Designing a minibinder against a TRASH domain protein

A methionine in a surface loop, with several lysines around it, marks the site considered here. It belongs to the TRASH transcription regulator C-terminal prokaryotic domain-containing protein from Acidobacteriota, and the sequence shown may be a single domain of that protein. The binder is a helical miniprotein of 79 residues. All structures and mutational effects come from computation, and none from experiment.

Target sequence: MLPMLLTLAAVVAPAPAAKPATNTKCPVMGDKIDAKKSPKVVVRGQEYYICCNSCKAKLEKDPDKYLNKDGSPKNAK

Starting binder: SALDDFKASVRAALSMDAAADVIGDVNIVVNEISDIDSRDEREAKLRAVFADIEKEQSPENARRIARPFEDLVERILNG

The predicted pose of the binder on its target:
């Protein structure tokens, strides 16, 4: 008799998906982004649109410089 | 805008990596001071960010963007 060992614990294995990006300007340089073309980066569970690879690297390296504690960009307005 | 003109000047004068650092620092302060009524306080915060830029960037890079930065300050405080 066999209770099947369900190896599909996929519900437990994957981390929660990052929240979708909602920013309209790059958190580093403040340039307007194009949601269809702009690359994204994930920082602490949140996606962000960024304008270039230098901006991606800077946001990854020092997110507290560019982001408020709630994850909103400091340059948003 | 004044900030957009500053960004264009900085991109023209510096490498992309240095430009992103400078523009990032200045953009944060410009956004912060938009909620500040005191002209003297707005000027002080603008001057402080440039002092930080001078510490972080080479003297050559700081010289290249000094005039664009002064133009930005004038337009923000007097515009």
């Amino acid at each position: 008799m066999l209770p099947m060992l369900l190896t599909l614990a996929a519900v437990v294995a994957p981390a929660p998906a990052a929240k979708p990006a909602t920013n309209t300007k790059c958190p580093v340089m403040g340039d307007k982004i194009d949601a269809k073309k702009s690359p994204k980066v994930v920082v602490r569970g949140q996606e962000y649109y960024i304008c270039c690879n230098s901006c991606k690297a800077k946001l990854e390296k020092d997110p507290d410089k560019y982001l408020n504690k709630d994850g909103s960009p400091k340059n948003a307005k | 805008s004044a900030l957009d003109d500053f960004k264009a000047s900085v991109r023209a004068a510096l490498s992309m990596d240095a430009a992103a650092d400078v523009i990032g620092d200045v953009n944060i302060v410009v956004n912060e001071i938009s909620d500040i009524d005191s002209r003297d306080e707005r000027e002080a915060k603008l001057r402080a960010v440039f002092a930080d830029i001078e510490k972080e960037q080479s003297p050559e890079n700081a010289r290249r963007i000094a005039r664009p930065f002064e133009d930005l300050v004038e337009r923000i405080l007097n515009g």

In the starting model, binder residues R11, M16, A20 and I23 gather around that methionine, target M29. From helix 1, binder K7 and R11 form salt bridges with target D31. Helix 2 offers acids to the target's lysines: D17 and D21 to K58, D25 to K65, and D35 to K77. Binder I28 rests against target Y66 and K74. Each round mutates the best design so far, called the parent.

In round 1, carrying A20→L/D21→T/I28→S, the design is probably a far weaker binder than the parent. No reliable pose emerges, so only the old contacts can guide us. Leucine may overfill the space that A20 occupies between target M29 and K58, threonine cannot keep the salt bridge to K58, and serine offers little surface to target Y66 and K74.

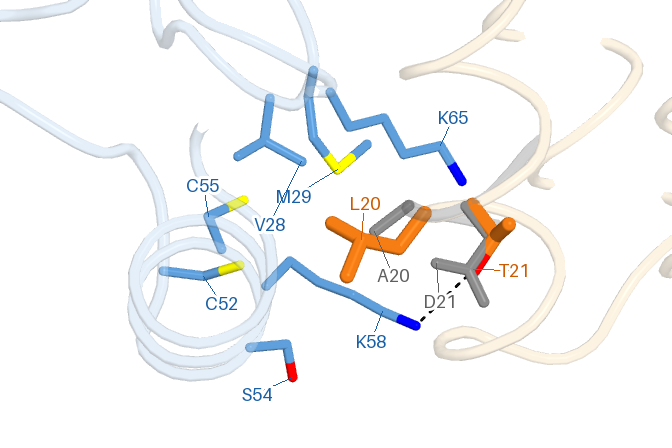
A20→L and D21→T near target M29, K58 and K65, with old side chains in gray, new ones in orange and target residues in blue. Only one of the repeated predictions is pictured each time, with dashes for its possible hydrogen bonds; the text follows the consensus of the predictions, so the two can differ.

Bearing R11→V/M16→N/D17→E in round 2, the binder is predicted to bind much less strongly. V11 loses the arginine's hold on target M29 and D31, and N16 only grazes target S54 where methionine lay against M29 and C52. E17 keeps the salt bridge to target K58 and adds a hydrogen bond to S54, so the other two mutations are the likelier causes.

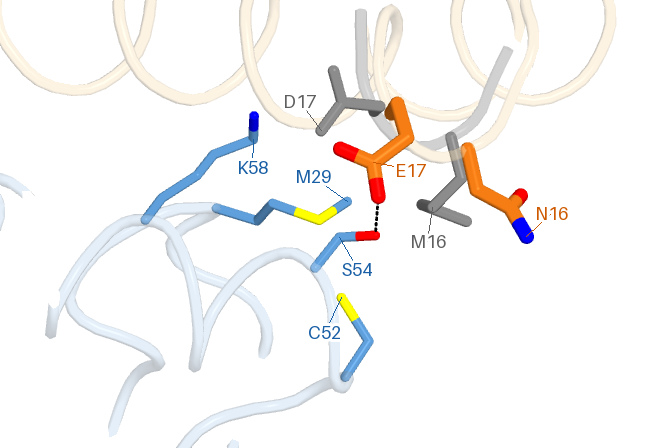
D17→E and M16→N beside target M29, C52, S54 and K58.

In round 3, scoring R11→N/A20→Y/I23→R suggests far poorer binding, and the binder cannot be placed with confidence. All three original side chains touch target M29. A shorter polar group, a bulky ring and a new charge plausibly spoil the nonpolar enclosure that suits a methionine.

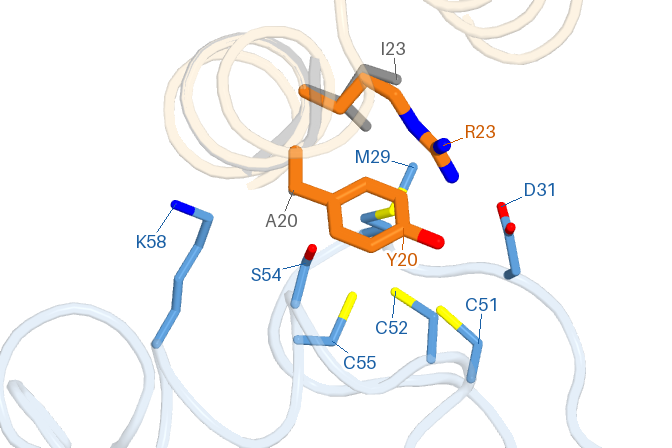
A20→Y and I23→R, laid onto the parent's pose, near target M29, D31, C52 and K58.

In round 4, D4→E/D25→S/N27→D is predicted to be favorable for binding. S25 replaces the salt bridge to target K65 with a hydrogen bond, and D27 hydrogen-bonds to target N75 where asparagine bonded to the backbone of M29. Position 4, previously out of contact, now brings a negative charge near target D31. Binder K7 also loses its bond to the backbone of target G30, and binder R11 its packing against M29. These contacts do not readily explain the gain, but the triple mutant becomes the parent.

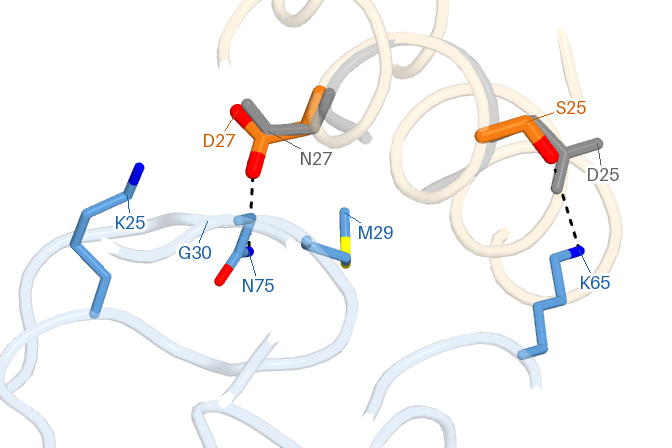
N27→D and D25→S with target M29, K65 and N75.

Carrying D17→K/R42→K in round 5, the design is expected to be a much weaker binder than its new parent. K17 retains the backbone hydrogen bond to target K58 but loses the salt bridge. Position 42 lies off the interface, so the likely cause is a positive charge set beside a target lysine.

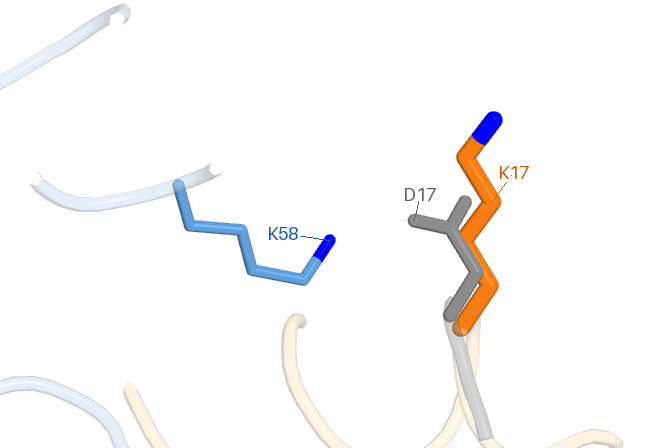
D17→K next to target K58.

Bearing K7→N/I28→Y/N31→V in round 6, the binder is computed to bind far less strongly, with no dependable pose. In the parent, K7 engages target D31 and the M29 backbone, while N31 hydrogen-bonds to the backbone of target K74 and A76. A valine side chain cannot make such bonds, asparagine lacks lysine's reach and charge, and tyrosine may crowd target Y66.

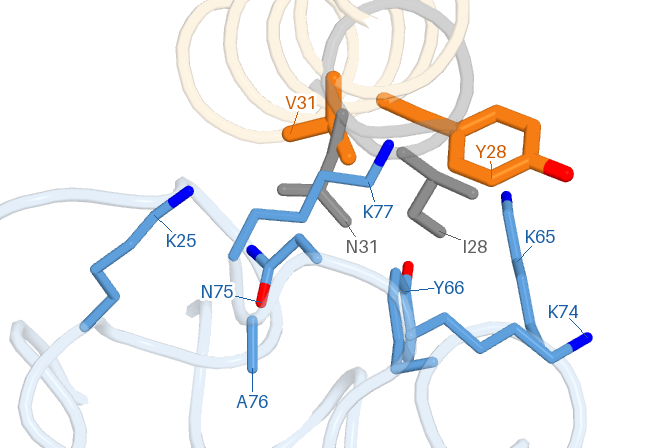
N31→V and I28→Y near target Y66, K74, N75 and A76.

Scoring D17→I/N31→L in round 7 suggests much poorer binding, and the geometry of the complex is again uncertain. Both mutations put hydrocarbon where polar groups met the target, at K58 and at the backbone of K74 and A76. Those groups may be left without partners.

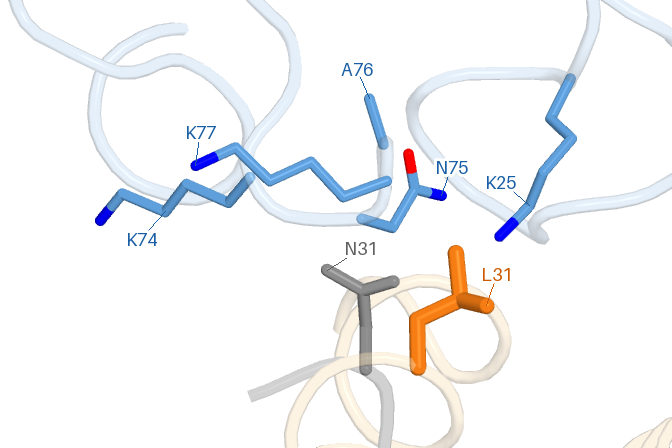
N31→L, laid onto the parent's pose, beside target K74, N75, A76 and K77.

In round 8, D27→N/R42→K/R67→K is predicted to be neutral for binding, and the parent stays. N27 returns from target N75 to the M29 backbone, while positions 42 and 67 make no lasting contact. Aspartate 27 therefore seems unnecessary for the gain in round 4. The tolerance of R42→K also strengthens the case against K17 in round 5.

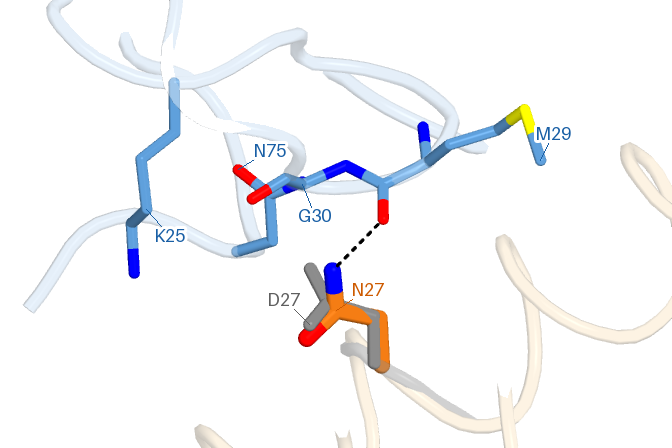
D27→N among target K25, M29, G30 and N75.

Carrying R11→Q/D21→T in round 9, the design is modelled as a weaker binder than the parent. Q11 gives up the salt bridge to target D31 and merely brushes M29. T21 hydrogen-bonds to target K58, where aspartate supplied both packing and a salt bridge. Either loss could account for the decline.

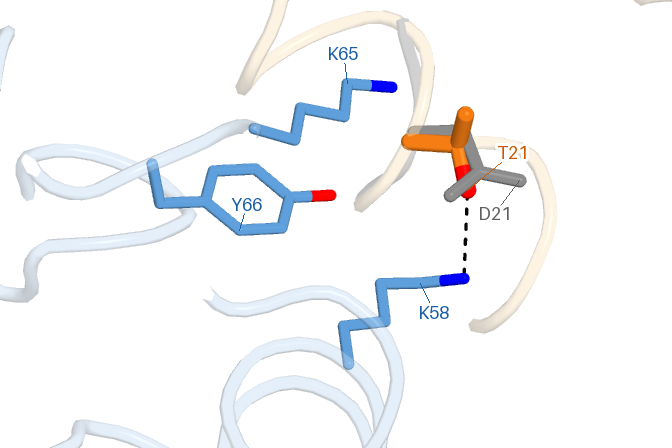
D21→T with target K58, K65 and Y66.

Bearing D17→Q/S25→E/D27→I in round 10, the binder is predicted to bind with about unchanged strength, and the mutations are not kept. Q17 trades the salt bridge for hydrogen bonds to target S54 and K58, keeping its backbone bond. E25 forms a salt bridge with target K65, and I27 lies against target M29 and N75 without aspartate's hydrogen bond. A neutral polar residue can apparently serve at 17, although the other mutations may be offsetting a cost.

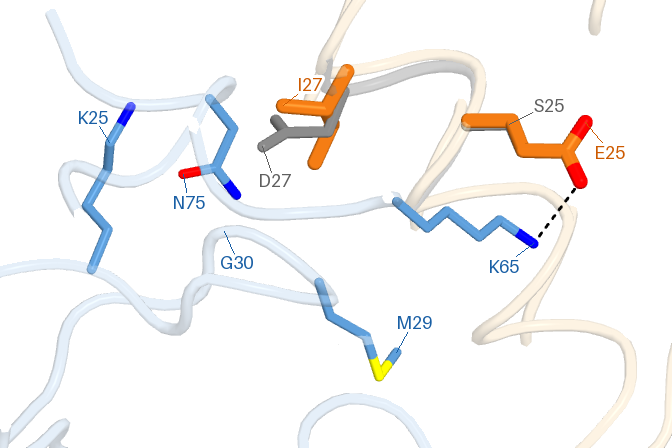
D27→I and S25→E near target M29, K65 and N75.

In round 11, scoring D27→N/A44→E suggests essentially unchanged binding. N27 again switches from target N75 to the M29 backbone, and position 44 stays clear of the target. Binder R11 and M16 gain packing against target M29 and C52 respectively, but the parent is retained.

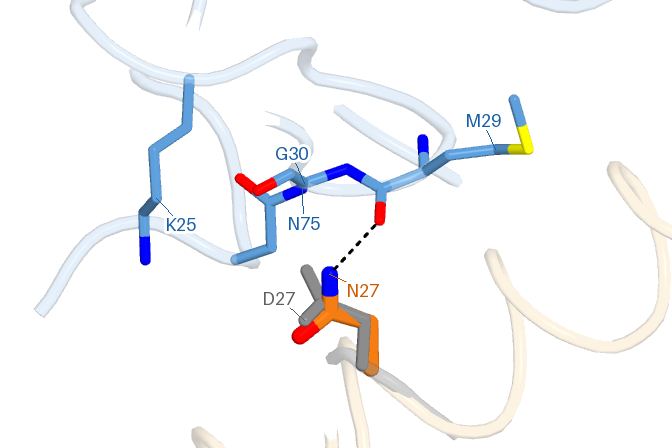
D27→N beside target M29, G30 and N75.

In round 12, A12→S/D52→E is computed to be neutral for binding. Neither binder position touches the target consistently, before or after mutation, which fits the result. The parent stands.

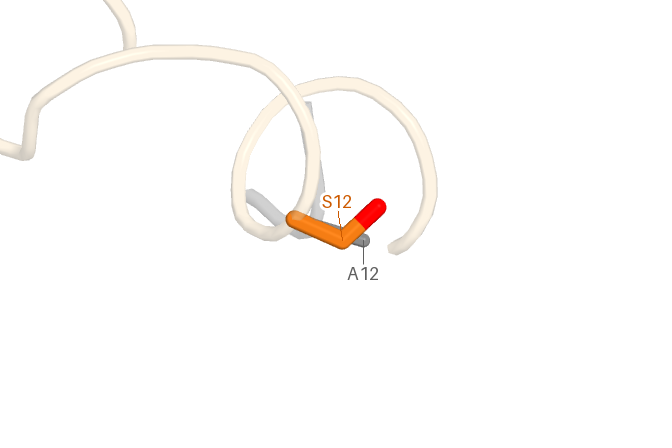
A12→S, with no target residue near enough to draw.

Carrying R11→K/D27→P in round 13, the design is expected to be a far weaker binder. K11 keeps the salt bridge to target D31 and adds packing against M29, whereas P27 loses the hydrogen bond to target N75 and scarcely reaches it. Along helix 2, D17 loses its salt bridge to target K58, and S25 and N31 lose hydrogen bonds to target K65 and K74. Proline lacks the amide hydrogen that a helix needs, so distortion of this helix is a reasonable inference.

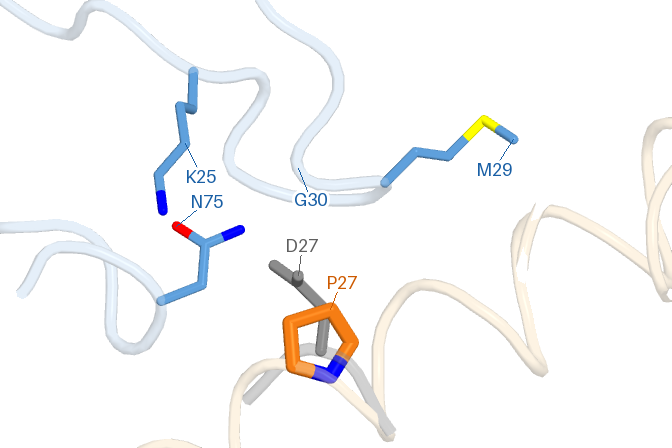
D27→P near target K25, M29, G30 and N75.

Bearing D17→P/A20→Y in round 14, the binder is predicted to bind much less strongly and finds no trustworthy pose. Proline removes the acid that pairs with target K58, and tyrosine probably cannot fit where alanine sits against target M29 and K58.

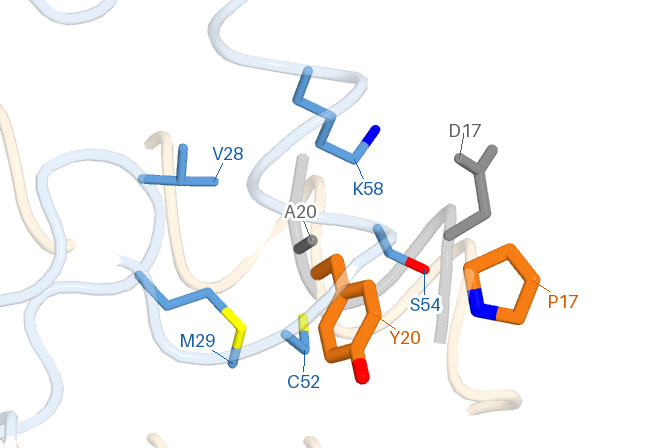
A20→Y and D17→P with target M29, C52, S54 and K58.

Scoring D21→Y/N31→K in round 15 suggests better binding to the target. Y21 gives up the salt bridge to target K58 but lies against both K58 and K65, and an aromatic ring is well suited to the long hydrocarbon stems of lysines. K31 loses asparagine's hydrogen bonds to the target backbone and rests against N75 and K77, despite the like charge of target K25 nearby. Binder M16 also regains contact with target C52. Broader packing may outweigh the lost polar bonds, though neither mutation can be credited alone. This design becomes the parent.

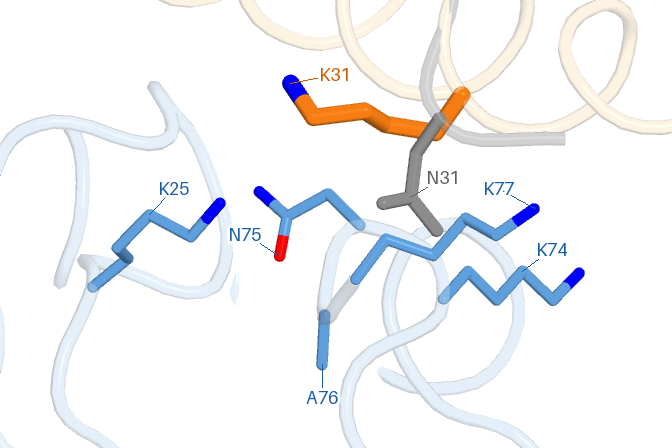
N31→K among target K25, K74, N75 and K77.

In round 16, R11→W/S34→E is predicted to be strongly unfavorable for binding, leaving the pose unresolved. Tryptophan is bulky and cannot replace the salt bridge to target D31. S34 only skims target K77 in the parent, so position 11 is the more natural suspect.

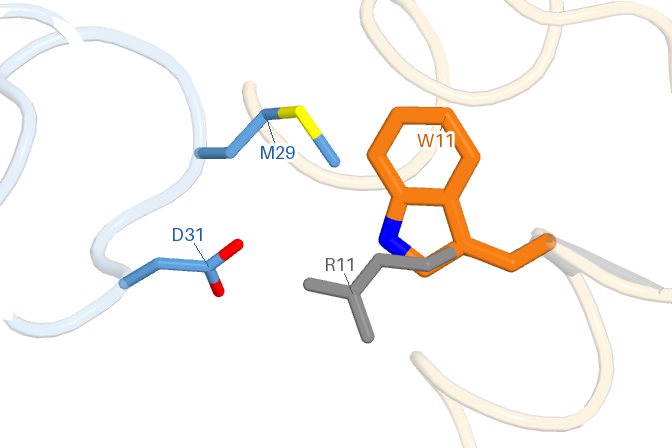
R11→W, laid onto the parent's pose, near target M29 and D31.

Carrying M16→S/D17→F in round 17, the design is expected to be a much weaker binder than the parent. Its placement is too uncertain to give new contacts. Serine is probably too short to reach target C52 as methionine does, and phenylalanine removes the charge that pairs with target K58.

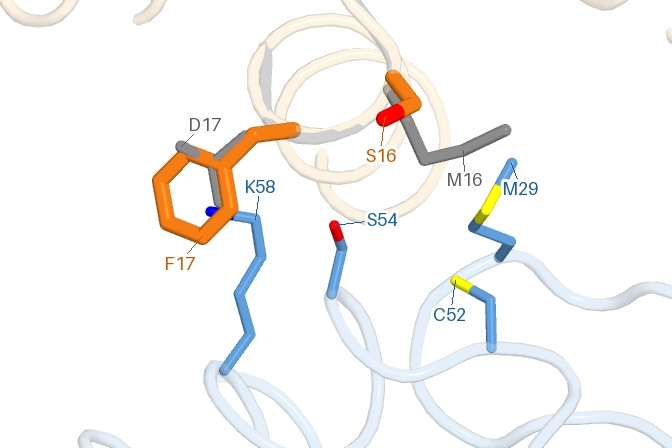
D17→F and M16→S, laid onto the parent's pose, beside target M29, C52, S54 and K58.

Bearing K7→L/M16→L in round 18, the binder is computed to bind far less strongly, with no well-defined complex. L7 cannot donate lysine's hydrogen bond to the backbone of target M29. Branched L16 may also fit against target C52 less easily than flexible methionine.

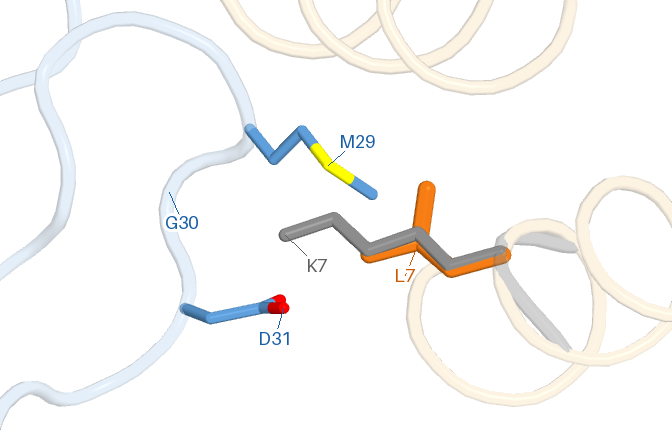
K7→L, laid onto the parent's pose, near target M29, G30 and D31.

In round 19, scoring I28→D/K31→R/R63→E suggests much poorer binding, and no credible pose results. R31 preserves the charge of the lysine beside target N75 and K77, and position 63 is off the parent's interface. The likeliest cause is D28, which puts a water-loving carboxylate where isoleucine covered target Y66 and K74.

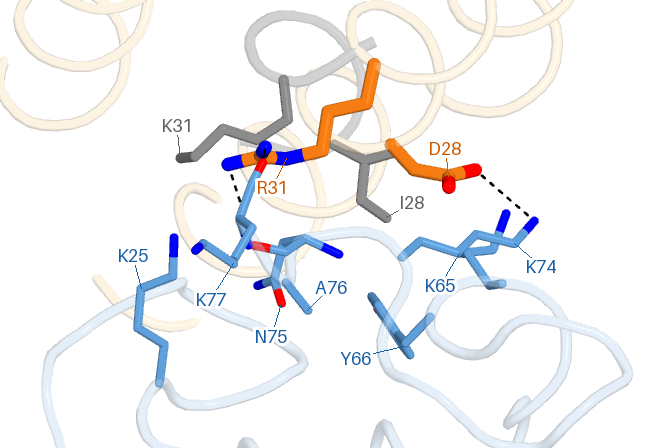
K31→R and I28→D with target Y66, K74, N75 and K77.

The best design overall is the one from round 15, which carries D4→E/D21→Y/D25→S/N27→D/N31→K. It is predicted to bind better than the starting binder, and its interface is modelled with confidence.

Final binder: SALEDFKASVRAALSMDAAAYVIGSVDIVVKEISDIDSRDEREAKLRAVFADIEKEQSPENARRIARPFEDLVERILNG

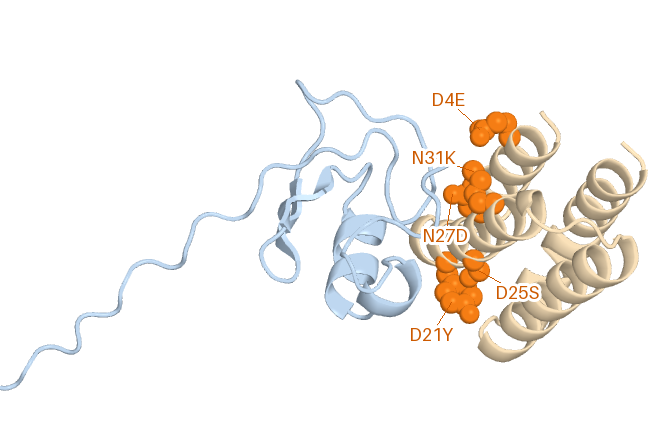
The final complex, with the target in pale blue, the binder in pale orange and the side chains that differ from the start as orange spheres.

The predictions favor a binder whose helix 2 carries most of the interface, although mutations made in groups leave each single preference an inference. Its nonpolar contacts are a small A20 and an aliphatic I23 against target M29, M16 against target C52, and I28 against target Y66 and K74. Helix 1 contributes long, positive side chains, K7 for the backbone of target M29 and R11 for target D31. Facing the target's lysines, the favored residues are aspartate or perhaps glutamine at 17, and tyrosine at 21 together with lysine at 31. Binder S25 bonds to target K65, and D35, which is never varied, pairs with target K77.

Binder position 27 appears to accept aspartate, asparagine or isoleucine, and mutations at 12, 42, 44, 52 and 67 seem to matter little. The predictions disfavor designs with bulk at 20, a positive or nonpolar residue at 17, valine or leucine at 31, or proline in helix 2, as well as those that give up K7, R11, M16, I23 or I28.